The target is the FKBP-type PPIase domain of trigger factor from Koribacter versatilis.

Target sequence: GDFVQISFEGRDKSDPEAKPVEVPSIMVELGGSNTVQEFTENLRGTKAGDEKTFDVVYPADYGDQRLAGKSVEYHVSVKSLKKKIFP

Starting minibinder sequence: SNPGNQIFSEKEASTLMIFMLRFVAGKDPADVLKDFNLSDVRVVRRVVRSLRYSPDVKSPRHLALFDELLKPLSAAERRLAQ

Co-folded model of the target and the binder:
Amino acid sequence: GDFVQISFEGRDKSDPEAKPVEVPSIMVELGGSNTVQEFTENLRGTKAGDEKTFDVVYPADYGDQRLAGKSVEYHVSVKSLKKKIFP
Amino acid sequence: SNPGNQIFSEKEASTLMIFMLRFVAGKDPADVLKDFNLSDVRVVRRVVRSLRYSPDVKSPRHLALFDELLKPLSAAERRLAQ
Repeated sequence: GDFVQISFEGRDKSDPEAKPVEVPSIMVELGGSNTVQEFTENLRGTKAGDEKTFDVVYPADYGDQRLAGKSVEYHVSVKSLKKKIFP
Repeated sequence: SNPGNQIFSEKEASTLMIFMLRFVAGKDPADVLKDFNLSDVRVVRRVVRSLRYSPDVKSPRHLALFDELLKPLSAAERRLAQ
């Protein structure tokens, strides 16, 4: 899949006192192994300078019961996007 | 390899976010980590270390935060790996 360099903030929507978490720069492969569908769907087709806000909804059967059924709001800034080049 | 230039999967980024949300909700990182297995601790530590040494991370606030988180992460990894 394509590679995207992003900064992102997340917030637990169920906690009114939750402070945002900032991750200032990370390179993420979209659509590869261990995908998170909301990331892939929202970040494909973006370009540098784009900003996206979306929710990741953890399914009710999620293995970590503390997150099962919860929703995290992500604010993502796309810094660069690189297409995987086939060798 | 350079620890600050790693590429992560979407699941690895989500695992970091799960840890960070629990931490910023006011919970002690050591208590948060009691619910993580060795594999998850290793993922979170690897991502935080990558952020700490990334050439793109320059804010003293972020650098101090990542230094603070690496301590309990390393301790949890040592405990679980025994």

All structures and changes in binding described here come from computation, not from measurement.

The first candidate carries Asp35→Tyr in the binder's second helix, where the aspartate rests against the target's Arg66. Compared with the starting design, which is the initial reference, the edit is computed to be strongly unfavorable. No reliable bound arrangement emerges, so the tyrosine's contacts are unknown. A bulky ring may be hard to accommodate beside Arg66, and the edit is dropped.

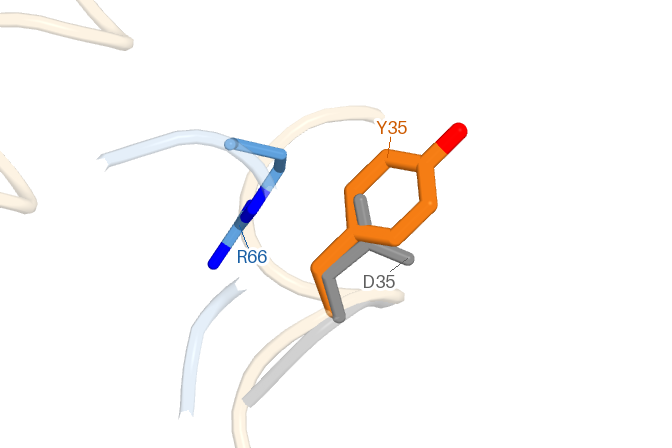
Asp35→Tyr is laid onto the earlier design's pose near target Arg66, with the old side chain gray, the new one orange and target residues blue. Dashes in these pictures mark polar contacts in a single prediction; some don't hold up in repeat predictions, and the text doesn't count them.

The next candidate pairs Gln6→Tyr, in the binder's opening loop, with Ser14→Trp, in its first helix. Gln6 only grazes target Met27, while Ser14 lightly brushes target Val36, Phe39, Tyr58 and Tyr74. Together the edits are computed to be highly unfavorable, and neither is kept. The complex cannot be modelled with confidence. Tryptophan may be too large for the space around the serine, but either edit could be responsible.

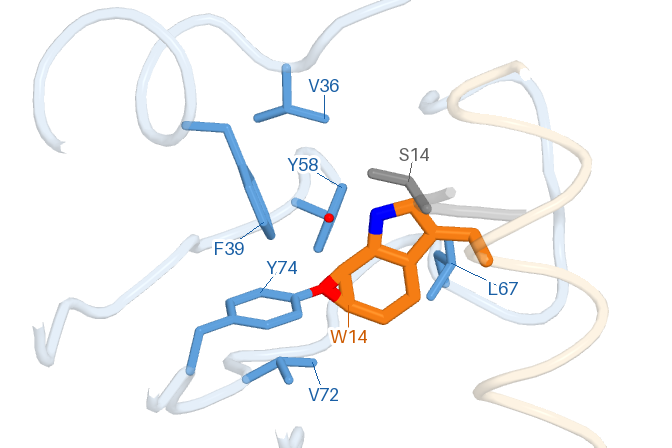
Ser14→Trp is shown among target Val36, Phe39, Tyr58, Leu67, Val72 and Tyr74.

In the binder's third helix, Leu51→Met replaces a side chain lying against target Val23 and Pro24. This edit is computed to be favorable, and the candidate becomes the reference. Methionine touches the same residues, while binder Asp56 loses a hydrogen bond to target Gln5. The contacts do not explain the gain, though a flexible, unbranched chain may fit this nonpolar patch more comfortably.

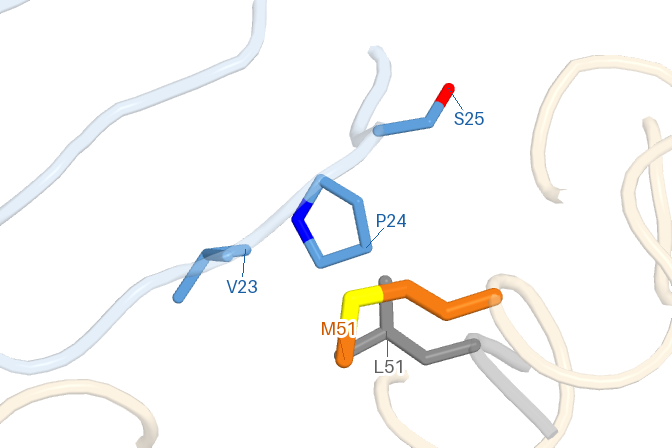
Leu51→Met appears with target Val23, Pro24 and Ser25.

Ile7→Met alters the binder's opening loop, where isoleucine packs against target Phe3, Met27 and Glu29. The result is computed to be very unfavorable, so isoleucine stays. Methionine retains only the Met27 contact. Nearby, binder Glu10 loses packing with target Val36 and Thr40, and binder Lys11 loses its backbone hydrogen bond to target Asn34. This suggests that a poorly seated loop also unsettles the start of the first helix.

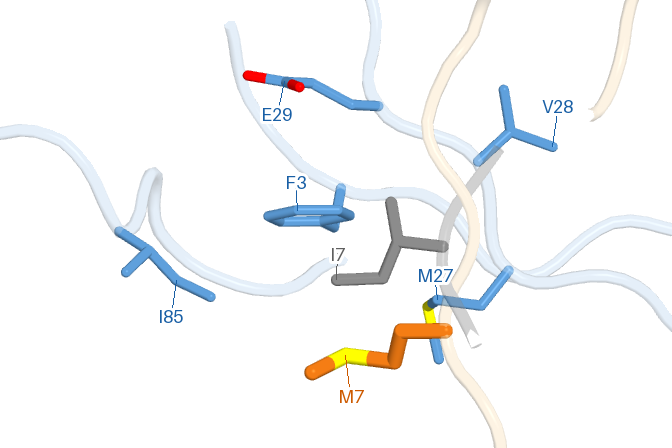
Ile7→Met is drawn beside target Phe3, Met27, Val28, Glu29 and Ile85.

His62→Arg, in the binder's fourth helix, replaces a ring that hydrogen-bonds to target Glu22 and leans on target Pro24. It is computed to be unfavorable by a wide margin and is discarded. The variant has no dependable placement on the target. Arginine's charge could complement the glutamate, but histidine's compact shape may be what lets it reach both partners at once.

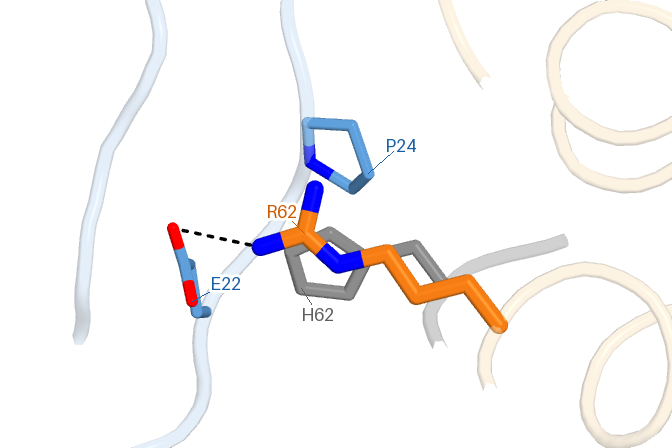
His62→Arg is shown with target Glu22 and Pro24.

Back in the binder's first helix, Ala13→Val enlarges a residue that scarcely reaches target Phe8, Ile26 and Val28. The edit is computed to be strongly favorable and joins Met51 in the reference. Valine packs against target Phe8, Val28 and Phe39, probably filling hydrophobic space that alanine leaves empty. Elsewhere, binder Asp56 gains a hydrogen bond to target Ser25. The improvement comes even though binder Leu16 parts from target Val23, and binder Leu21 from target Arg11 and Val72.

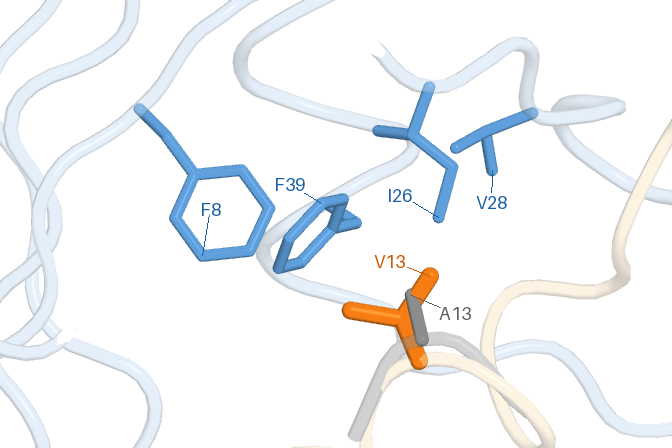
Ala13→Val appears among target Phe8, Ile26, Val28 and Phe39.

Ile7→Val trims the binder loop residue that now contacts target Phe3 and Met27. Its effect is computed to be about neutral, and the reference stands. Valine keeps both partners and adds target Glu29, while binder Glu10 loses packing with target Thr40. Isoleucine's extra carbon seems dispensable.

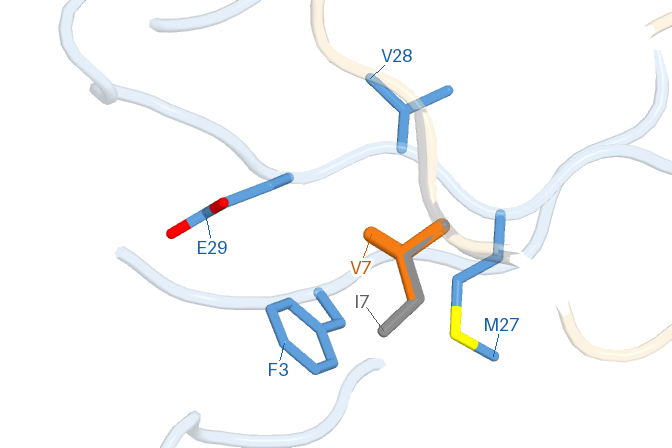
Ile7→Val is drawn with target Phe3, Met27, Val28 and Glu29.

Two edits in the binder's first helix come together, Ile18→Phe and Val24→Ala. Ile18 lies against target Arg66 and Leu67, and Val24 against target Lys19 and Val21. The pair is computed to be unfavorable and is set aside. Phenylalanine keeps the isoleucine's partners, whereas alanine only skims target Ala18, Lys19 and Val21. Lost packing at position 24 is a plausible cause, but it cannot be separated from the added bulk at 18.

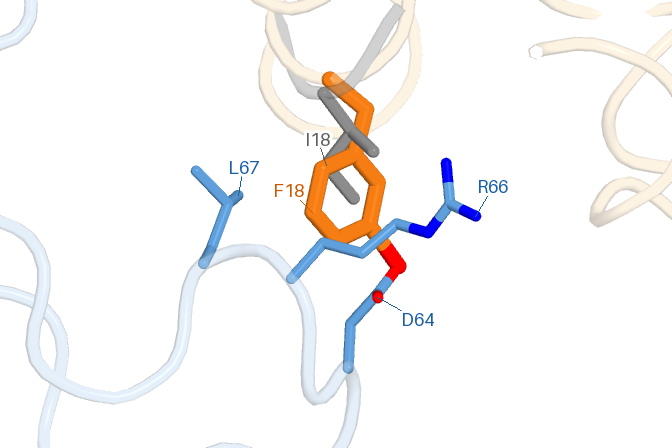
Ile18→Phe is shown beside target Asp64, Arg66 and Leu67.

Another candidate combines Ile7→Phe with Val24→Arg. In the reference, the isoleucine meets target Phe3 and Met27, and the valine meets target Lys19 and Val21. The combination is computed to make little difference and is not carried forward. Phenylalanine preserves the loop's contacts. Arginine lies along target Lys19, Pro20 and Val21, with a hydrogen bond to the Pro20 backbone and a backbone-to-backbone bond with Lys19. It also brings positive charge close to that lysine, which may offset the new interactions.

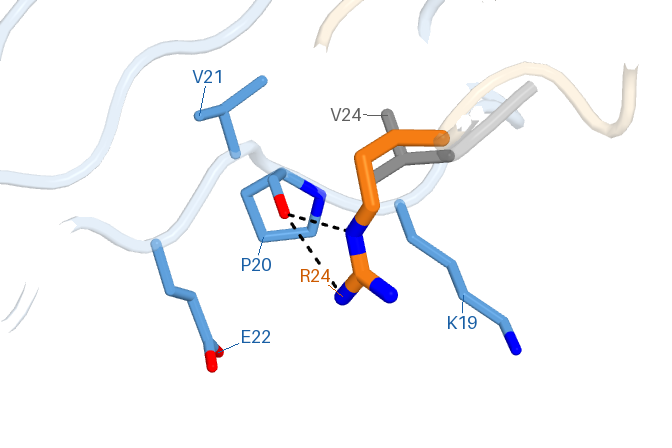
Val24→Arg appears with target Lys19, Pro20, Val21 and Glu22.

Glu10→Leu and Ser14→Asp together move a negative charge one turn along the binder's first helix. Glu10 contacts target Leu30, Thr35, Val36, Phe39 and Thr40, and hydrogen-bonds to Thr40 and the backbones of target Gly31 and Val36. Ser14 now rests on target Tyr58. This candidate is computed to be favorable, and both edits enter the reference.

Leucine gives up the hydrogen bonds and sits against target Val28, Thr35 and Phe39. Aspartate hydrogen-bonds to target Tyr62 and packs against it and target Leu67. Farther away, binder Asp56 gains a salt bridge to target Lys79. Burying a carboxylate strips away its water, a cost that hydrogen bonds do not always repay, so leucine may suit this largely nonpolar site better. The bond to Tyr62 may also help, and neither edit can be credited alone.

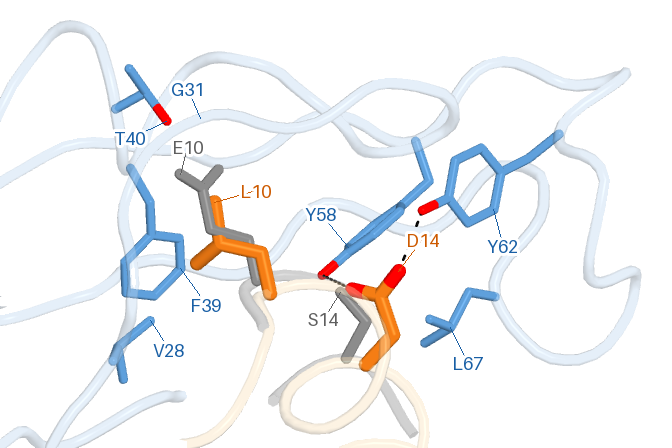
Glu10→Leu and Ser14→Asp are shown with target Val28, Gly31, Phe39, Thr40, Tyr58, Tyr62 and Leu67.

Asp35→Glu lengthens a residue in the binder's second helix whose backbone now hydrogen-bonds to target Arg66. Binding is computed to be essentially unchanged, so aspartate remains. Glutamate makes no lasting contact with the target, which suggests that the backbone bond contributes little.

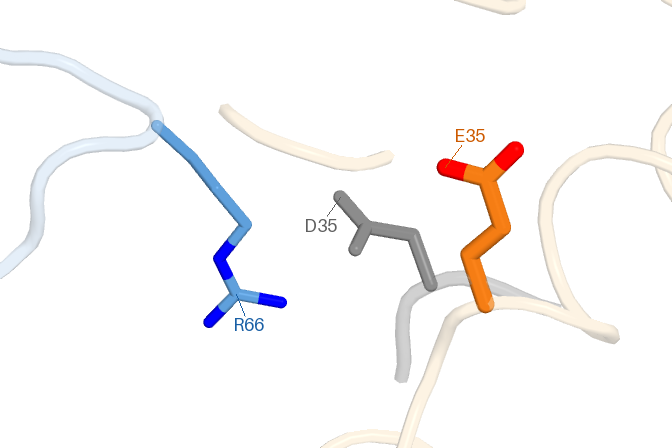
Asp35→Glu is drawn with target Arg66.

In the binder's fourth helix, Arg61→Lys changes the salt-bridge partner of target Glu22. The swap is computed to be roughly neutral and is not adopted. Lysine forms the same bridge, so either positive side chain appears adequate here.

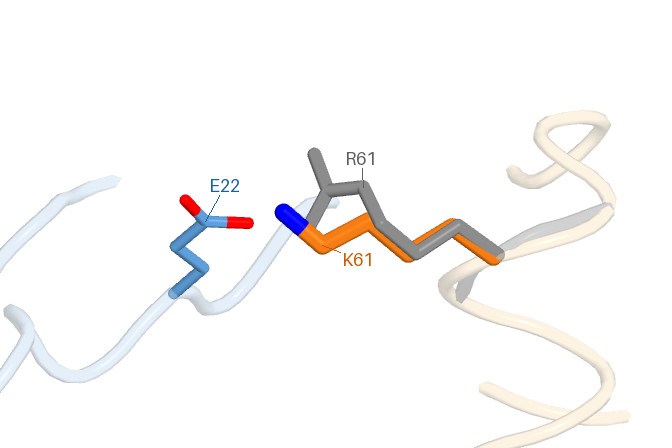
Arg61→Lys appears beside target Glu22.

Asp56→Tyr replaces a binder loop residue that has a hydrogen bond to target Ser25 and a salt bridge to target Lys79. The candidate is computed to be on a par with the reference, which is retained. Tyrosine packs against target Gln5 and Lys79, while binder Ser54 takes over hydrogen bonding to Ser25. These contacts plausibly compensate for the ones lost.

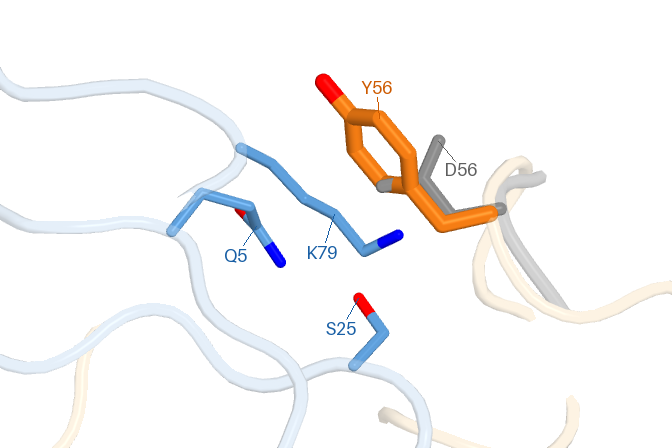
Asp56→Tyr is shown with target Gln5, Ser25 and Lys79.

Ile7→Val returns, this time in a binder carrying Leu10 and Asp14, where isoleucine still touches target Phe3 and Met27. Once again the edit is computed to have little effect and is left out. Valine holds both contacts and adds target Glu29, so the shorter chain apparently covers this patch about as well.

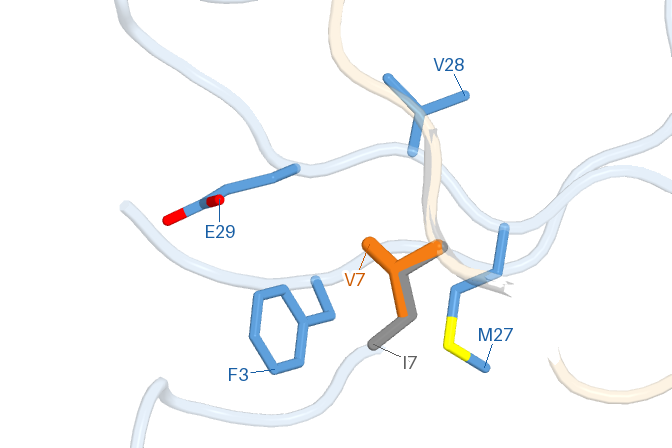
Ile7→Val appears among target Phe3, Met27, Val28 and Glu29.

Val24→Ile adds a carbon where the binder's first helix meets target Lys19 and Val21. No appreciable change is computed, and valine stays. Isoleucine reaches the same residues, suggesting that the extra carbon finds little more to cover.

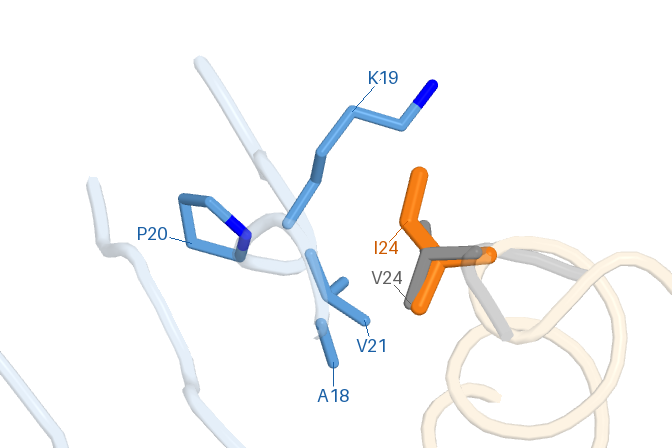
Val24→Ile is drawn beside target Ala18, Lys19, Pro20 and Val21.

Ile18→Ala cuts back the binder side chain lying on target Arg66 and Leu67. The outcome is computed to be close to neutral, leaving the reference in place. Alanine still touches both. Binder Arg22 gains a hydrogen bond to the Arg66 backbone, binder Phe36 settles against Arg66, and binder Asp14 hydrogen-bonds to target Thr35. These neighbors may make up for the lost bulk.

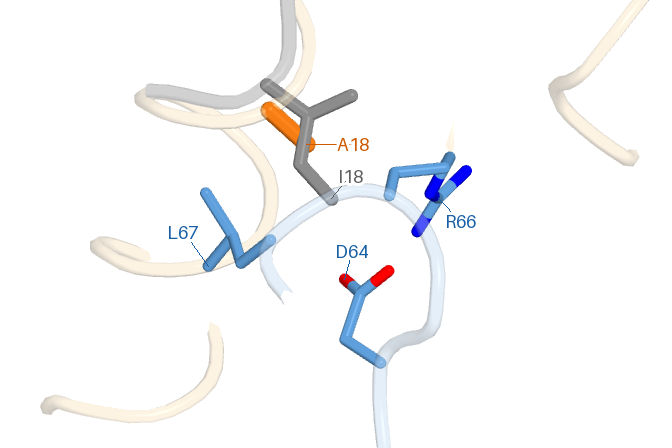
Ile18→Ala is shown with target Asp64, Arg66 and Leu67.

Phe8→Tyr adds a hydroxyl in the binder's opening loop, where phenylalanine rests on target Ile26 and forms backbone-to-backbone hydrogen bonds with target Met27 and Glu29. This edit is computed to be about neutral and is not kept. Tyrosine preserves those interactions, and binder Ile7 picks up contact with Glu29. The ring and backbone, which both residues share, probably do the work.

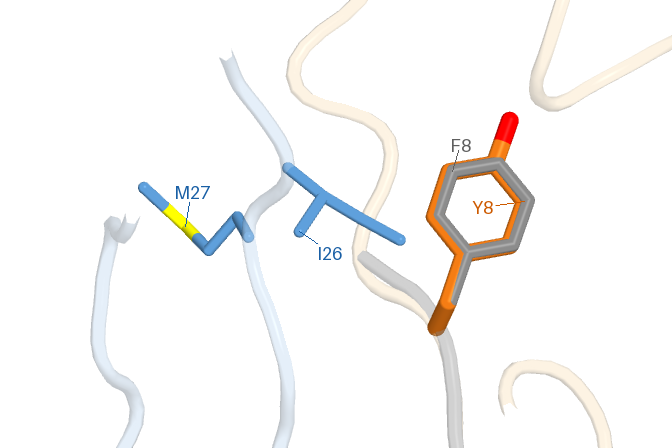
Binder Phe8→Tyr appears with target Ile26 and Met27.

The best design overall carries Glu10→Leu, Ala13→Val, Ser14→Asp and Leu51→Met. It is computed to be far more favorable than the start, and its interface is modelled with confidence.

Final sequence: SNPGNQIFSLKEVDTLMIFMLRFVAGKDPADVLKDFNLSDVRVVRRVVRSMRYSPDVKSPRHLALFDELLKPLSAAERRLAQ

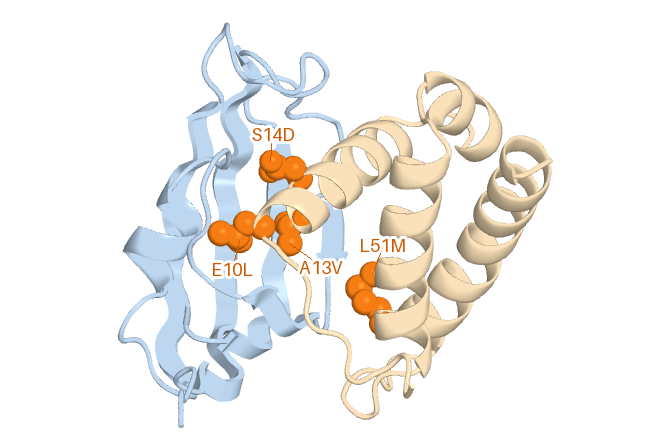
The whole final complex shows the target in pale blue and the binder in pale orange, with side chains that differ from the start as orange spheres.

The predictions favor a binder whose first helix fits nonpolar side chains against the target surface around Val28 and Phe39. Valine at binder position 13 has the clearest support, while leucine at 10 and aspartate at 14, the latter bonded to target Tyr62, are favored as a pair. Binder Met17, Met20 and Leu21 extend the interface over target Val21, though they are never varied. In the opening loop, position 7 suits a hydrophobic residue that keeps contact with target Phe3 and Met27, and position 8 accepts phenylalanine or tyrosine while its backbone pairs with the target strand.

Along target Glu22 to Pro24, the predictions favor methionine at binder position 51 and histidine at 62, with either arginine or lysine at 61. Binder positions 18, 24 and 56 each tolerate some change without a computed gain. The predictions argue against methionine at 7, tyrosine at 35 and arginine at 62, and against pairing Tyr6 with Trp14 or Phe18 with Ala24 in the binder.